User: My target is the phosphatase-like domain-containing beta-lactamase hydrolase-like protein from Cyanophyceae, possibly just one domain of it: MSLSIRNISDLISVAGQPDPNQFESLASQGFRSVINLRPYAEPGATAEDQHRIESLGLPYVHLPITYSEITPSVIDSAVQQVHSLPKPLLIYCKSSLRAILLSLFYEITYQYQTSRASAAK

My starting design is a 65-residue minibinder: MTEEERKKLKKKAREFAKIFREAVRDDGSEDDYDHVLSWLRFIREYRDNDPVIDFLYDLLKENRQ

Predicted starting complex, target first:
């Protein structure tokens, strides 16, 4: 099955779980870093994704988030991680919904909120 | 906030609403949609009524009905 990547902005894209053979195309598409939101206990999640991604020269962050653990402090910490990584960034989980939520909060914090929280002068 | 800024924020909220609806349609479930709504409602309290979150929550709640 092909991977459906949704472009949130020119900085952030989101996807569901990639197949092992789809990670090579991430580098060729110009992604500079990857976040995995899936806890390893989640069915179908695998720690092997880290090695595959890093062998392509891409920074990988495992940032496990479940719907039951989503609190303001978890979101704020996750948004800071998104901010710190090279862009374009791919964020993935099982079906992309958690990734879309995180990208929304990143966009609110850094991209289209007025500059009061992140004034870069 | 100017009317023009408000219009831009509403446009951004509509773009996210479309993305959420497409993701639910393609790979999600109605339970996942309810989780997104709960997130947005919860976060509105902490982000001082951010207009994008307000507009998005209203759009997704309306579409749910």
């Amino acid at each position: 099955m092909s991977l459906s990547i949704r472009n949130i902005s020119d900085l952030i894209s989101v996807a569901g779980q990639p197949d092992p053979n789809q990670f090579e195309s991430l580098a060729s598409q110009g992604f500079r870093s990857v976040i995995n939101l899936r806890p390893y206990a989640e069915p179908g999640a695998t720690a092997e994704d880290q090695h595959r991604i890093e062998s392509l020269g891409l920074p990988y962050v495992h940032l496990p988030i479940t719907y039951s653990e989503i609190t303001p402090s978890v979101i704020d910490s996750a948004v800071q991680q998104v901010h710190s990584l090279p862009k374009p960034l791919l964020i993935y989980c099982k079906s992309s919904l958690r990734a879309i939520l995180l990208s929304l909060f990143y966009e609110i914090t850094y991209q289209y909120q007025t500059s009061r929280a992140s004034a870069a002068k | 906030m100017t009317e023009e800024e408000r219009k831009k924020l509403k446009k951004k909220a509509r773009e996210f609403a479309k993305i959420f609806r497409e993701a639910v349609r393609d790979d999600g479930s109605e339970d996942d949609y309810d989780h997104v709504l709960s997130w947005l409602r919860f976060i509105r309290e902490y982000r001082d009524n951010d207009p994008v979150i307000d507009f998005l929550y209203d759009l997704l709640k309306e579409n749910r009905q």

How does it sit?

Reply: The structures and outcomes here are all computed, not measured. The binder's three helices cover a largely hydrophobic surface. From the first, F16 and F20 lie against the target's helix around I100, while D26 forms a salt bridge with target R6. From the second, V36 and W39 meet target L101. From the third, I53 and L56 reach target F105 and L104, respectively.

User: Binder F20 rests on target I100 and L101, and binder F42 grazes P72. Does F20Y+F42L tighten or loosen binding?

Reply: It loosens it, by the look of the prediction. Y20 trades target L101 for L97, and L42 only brushes I70. A hydroxyl may suit this greasy patch poorly, though either mutation could be responsible.

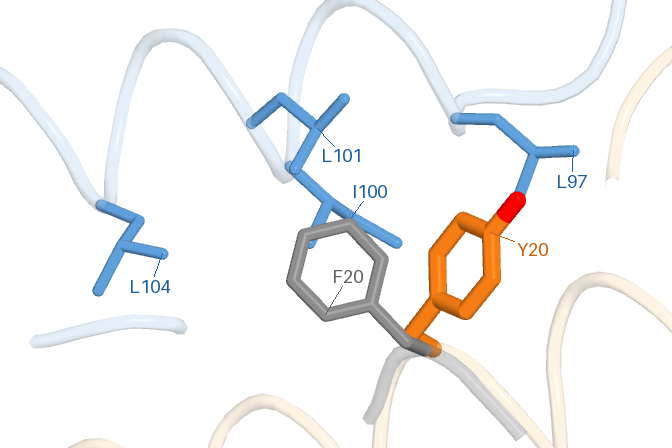
F20Y beside target L97, I100, L101 and L104, with the old side chain gray, the new one orange and target residues blue. Only one of the repeated predictions is pictured each time, with dashes for its possible hydrogen bonds; a bond that most other predictions lack is treated as absent in the text.

User: Binder L40 brushes target L104 and F105, and binder R47 brushes D76, F105 and T109. In which direction does L40G+R47A push binding?

Reply: Downward, as modelled. Neither new residue holds a contact, and binder I53 leaves target F105. Glycine may destabilize the second helix.

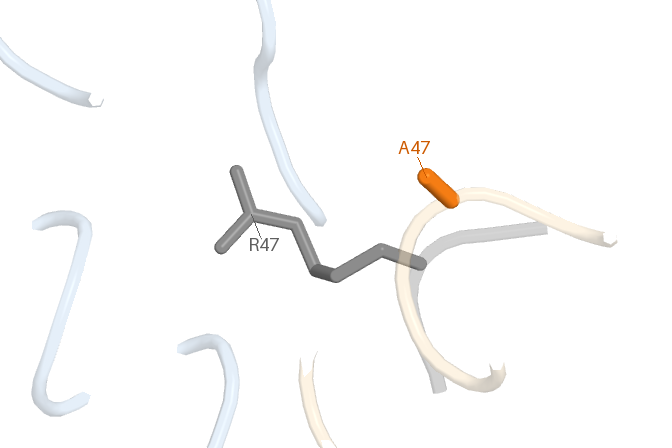
R47A, with the old binder laid onto the new pose and no target residue near enough to draw.

User: Binder A23 lightly touches target R6, S96, L97 and I100, and binder D50 grazes I108. Is binding worse or better with A23E+D50E plus R47A again?

Reply: Worse, in the prediction. E23 forms a salt bridge with target R6, E50 meets I108, and A47 skims F105. But the pose shifts and binder F16 loses target S103 and E107, which may outweigh those gains.

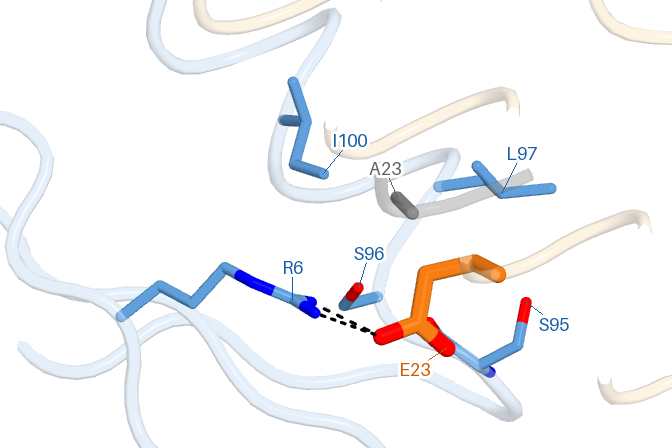
A23E near target R6, S96, L97 and I100.

User: Binder L56 rests on target L104, while R47 makes only those faint contacts. Would ordering R47I+L56G give me a better binder?

Reply: No, a worse one is predicted. I47 settles against target F105 and I108, but G56 has no lasting contact. Losing leucine's coverage and helix preference probably costs more than isoleucine adds.

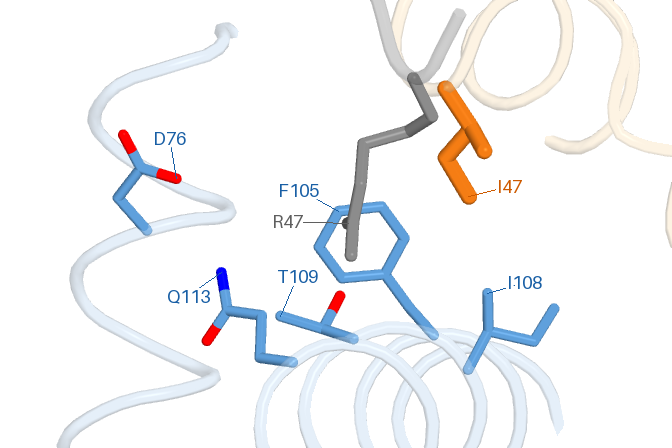
R47I near target D76, F105, I108 and T109.

User: Binder F16 spans target I8, I100, S103, L104 and E107. Would F16Y+F20Y+L40K, which also changes the neighbors of target L101 and F105, strengthen the grip?

Reply: No, the modelled grip weakens. Y16 hydrogen-bonds to target E107 but loses I100, Y20 adds L97, and K40 holds nothing as the pose shifts. Together they may bring too much polarity to a hydrophobic face.

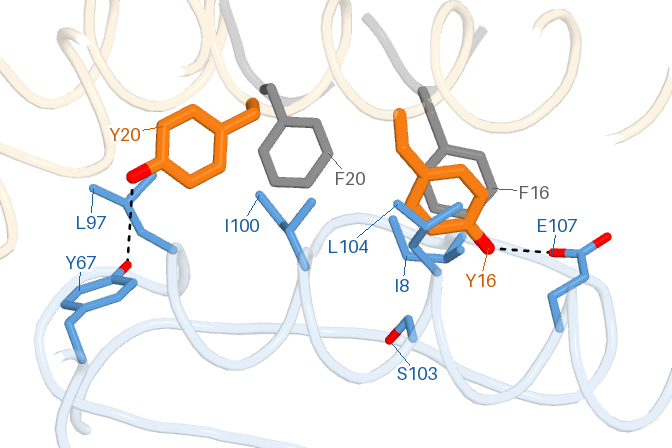
F16Y and F20Y among target I8, L97, I100, L104 and E107.

User: Binder D26 pairs with target R6, and binder V36 touches L101. Imagine the baseline with only D26K+V36Q. How would affinity compare?

Reply: Predicted affinity is lower. K26 merely grazes target S4, and Q36 loses L101. Binder E22 picks up R6, but the reversed charge and lost hydrophobic contact are both plausible costs.

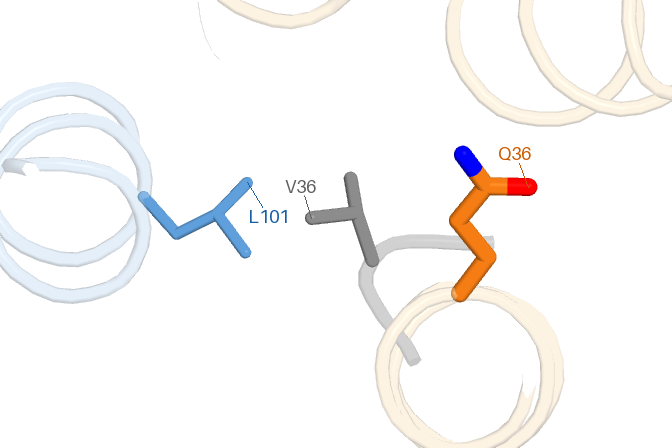
V36Q beside target L101.

User: Binder Y46 sits on target P72, and binder I53 on F105 and I108. Is binding tightened or loosened by Y46V+I53K?

Reply: Loosened, the prediction suggests. V46 keeps target P72, whereas K53 finds no stable partner. Lysine is the likelier culprit, being poorly suited to those nonpolar side chains.

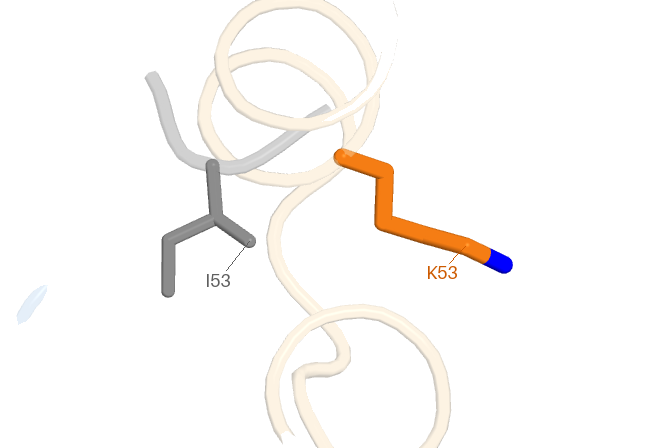
I53K, with the old binder overlaid on the new pose and no target residue close enough to show.

User: Binder D32 touches target L97, and R47 remains at the fringe. Which way does D32E+R47N move binding?

Reply: Nowhere; predicted binding stays about level, so the baseline stands. The longer E32 keeps target L97 and hydrogen-bonds to S95, while N47 loses contact. Any effects seem to be small or to cancel.

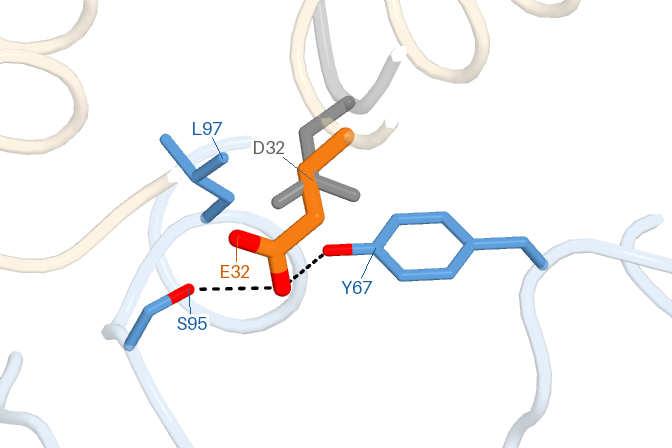
D32E near target Y67, S95 and L97.

User: F16N+F42Q replaces the binder ring lying between target I8 and L104, and the one grazing P72. Worse or better?

Reply: Worse, as computed. N16 retains only target L104, and Q42 skims I70. A small polar side chain probably cannot fill the space F16 occupies.

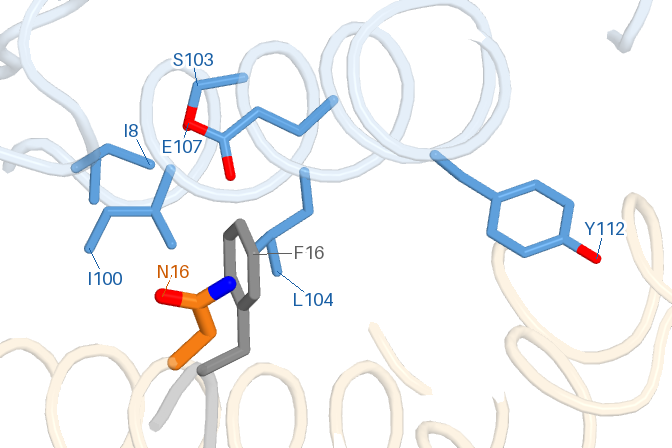
F16N among target I8, I100, S103, L104 and E107.

User: Binder L9 touches target Y112, F20 touches I100 and L101, and I53 touches F105 and I108. Would L9M+F20Y+I53M be a better binder to order?

Reply: No, it is expected to be worse. Both methionines keep their predecessors' partners, while Y20 again swaps target L101 for L97. That casts suspicion on tyrosine without isolating it.

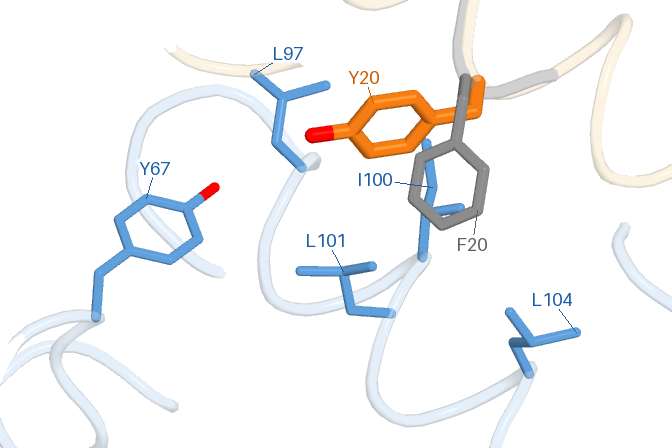
F20Y near target L97, I100, L101 and L104.

User: Binder V36 meets target L101, with L40 just reaching L104 and F105. Would V36R+L40F strengthen the hold?

Reply: No, the predicted hold weakens. The complex has no reliable arrangement, so new contacts cannot be read. Added charge and bulk might disrupt the fit.

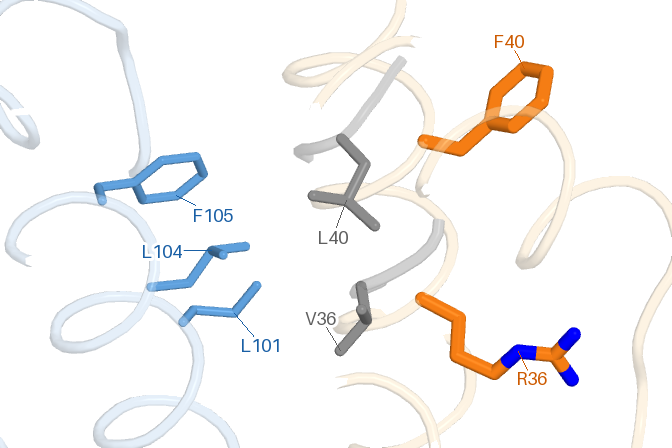
V36R and L40F, with the variant laid onto the earlier pose beside target L101, L104 and F105.

User: Suppose only V36I+Y46E differs from the baseline, changing binder residues on target L101 and P72. How would affinity compare?

Reply: Predicted affinity is comparable, and neither mutation is adopted. I36 meets target Y67 and L97 instead of L101, and E46 still touches P72. Position 46 apparently needs no ring.

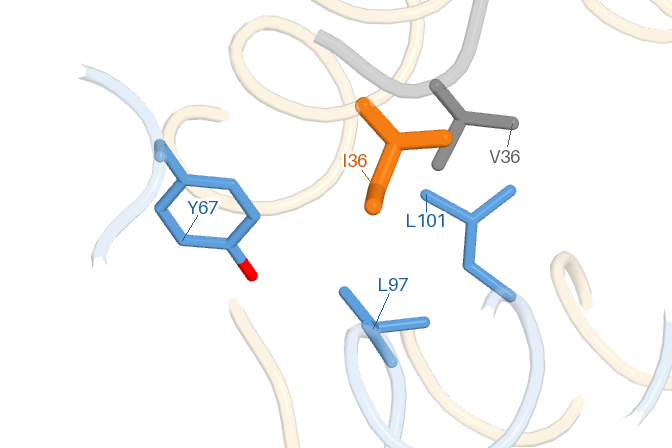
V36I near target Y67, L97 and L101.

User: Binder W39 covers target I70, I75, L101 and F105, and binder V52 touches I108 and Y112. Does W39I+V52I tighten or loosen things?

Reply: It tightens predicted binding and becomes the baseline. I39 meets target Y67, I70 and L101, while I52 keeps I108. Binder F20 gains target L97, and E22 pairs with R6. Shedding tryptophan's bulk may let the helices seat better, but the mutations' shares are unknown.

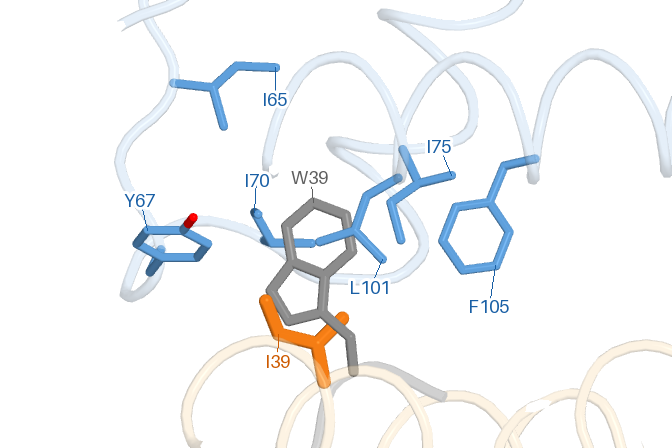
W39I among target Y67, I70, I75, L101 and F105.

User: In this baseline, binder L9, H35 and F42 rest on target Y112, Y67 and P72, respectively. Where does L9F+H35Y+F42E push binding?

Reply: Downward, according to the prediction. F9 keeps target Y112, and Y35 hydrogen-bonds to the backbone of Y67 and S68. However, E42 hardly reaches P72, and binder I43 loses target I75. Lost packing may outweigh the new bonds.

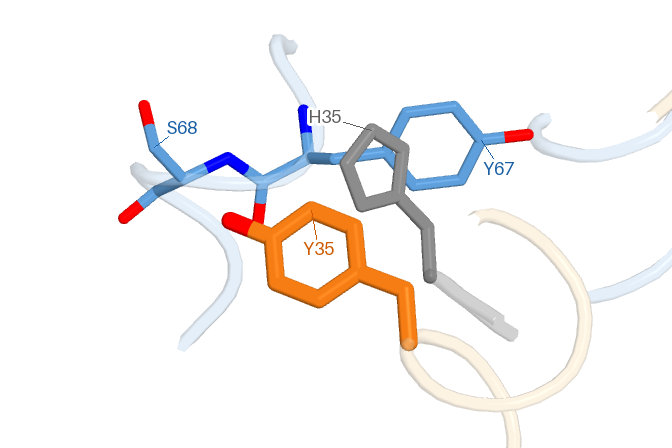
H35Y beside target Y67 and S68.

User: Binder D32 lies against target L97, and D50 now against I108. Is binding worse or better with D32E+D50N?

Reply: Better, as modelled, so both are carried forward. E32 hydrogen-bonds to target Y67 and S95, and N50 adds T114. Glutamate's reach and the removal of a charge beside I108 could both help. Since the earlier D32E variant was level, the gain may depend on D50N or the changed baseline.

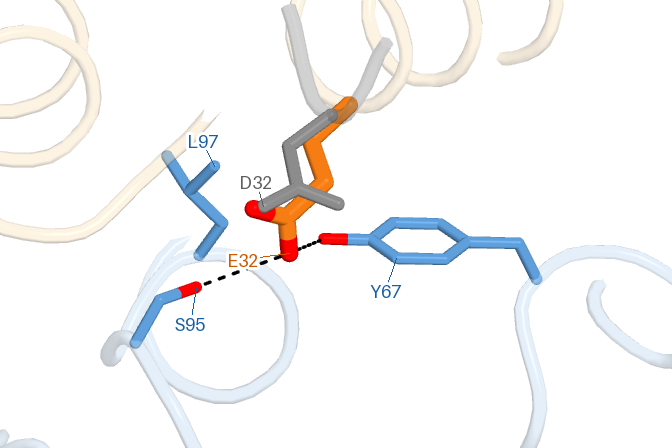
D32E alongside target Y67, S95 and L97.

User: Binder F16 still spans target I8 to E107, and F20 covers L97, I100 and L101. Would ordering F16N+F20Y get me a better binder?

Reply: No, a far worse one is predicted. N16 touches only target I8 and L104. Although Y20 adds L104, the pose shifts and binder I19 loses target I8. Making both positions more polar probably undermines the first helix's anchor.

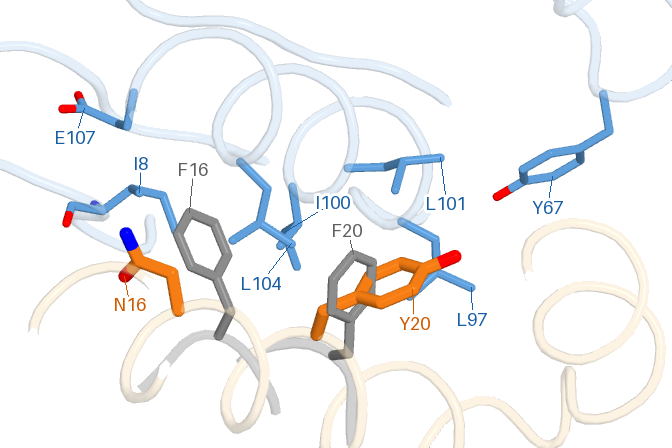
F16N and F20Y among target I8, L97, I100, L101 and L104.

User: Binder K12 now hydrogen-bonds to target Y112, V36 touches L101, and R47 forms a salt bridge with D76. Would K12A+V36I+R47E strengthen the grip?

Reply: Yes, the computed grip strengthens, making this the baseline. A12 rests on target Y112, I36 spans Y67 and L101, binder I39 regains L101, and E47 has no lasting contact. Fuller packing may compensate for the lost polar bonds, though V36I's earlier variant was level and no single mutation can take credit.

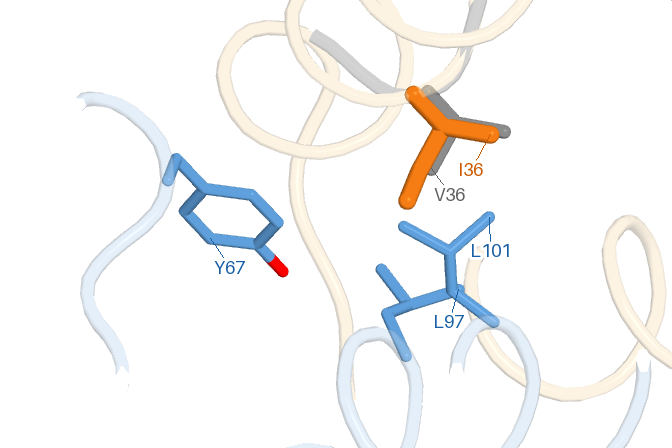
V36I alongside target Y67, L97 and L101.

User: Binder F16 keeps its patch around target I100 and L104, and A23 touches L97. With only F16T+A23V changed, how would affinity compare?

Reply: Predicted affinity is far lower. V23 adds target S95, but T16 barely reaches I100 and L104, and binder K8, A12 and I19 lose contacts. Losing the large ring is the likely cause.

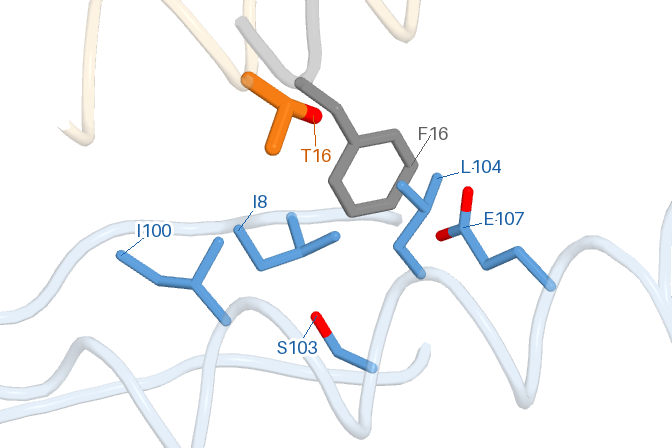
F16T among target I8, I100, S103, L104 and E107.

User: Which design comes out best overall?

Reply: The one carrying K12A+D32E+V36I+W39I+R47E+D50N+V52I, predicted to bind far better than the start, with a confidently modelled interface: MTEEERKKLKKAAREFAKIFREAVRDDGSEDEYDHILSILRFIREYEDNNPIIDFLYDLLKENRQ

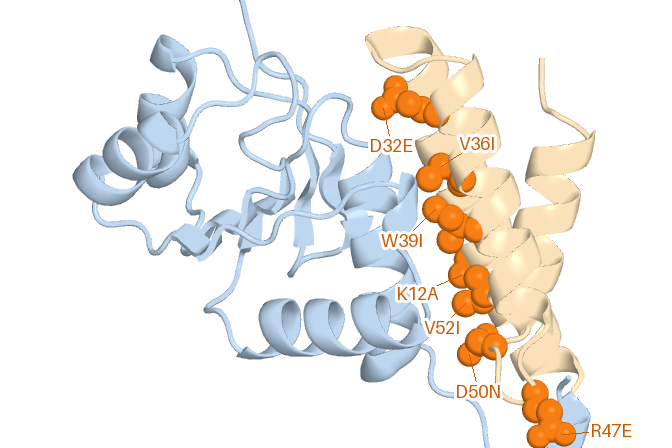
The final complex, with the target pale blue, the binder pale orange and side chains changed from the start as orange spheres.

User: So what does this target want from a binder?

Reply: The predictions favor hydrophobic coverage of target L97, I100, L101, L104, F105 and I108. Binder positions 16 and 20 do best as phenylalanine, supported by isoleucine at 36, 39 and 53 and leucine at 56. At the edges, they favor acidic D26 by target R6, E32 reaching Y67 and S95, and A12, neutral N50 and I52 near Y112. Binder positions 46 and 47 seem more tolerant.

They disfavor small or polar residues at 16, tyrosine at 20, glutamine or arginine at 36, lysine at 53, and glycine at 40 or 56. Because mutations came in groups, each preference is an inference, but new polar bonds repeatedly fail to rescue predicted binding when hydrophobic packing is lost.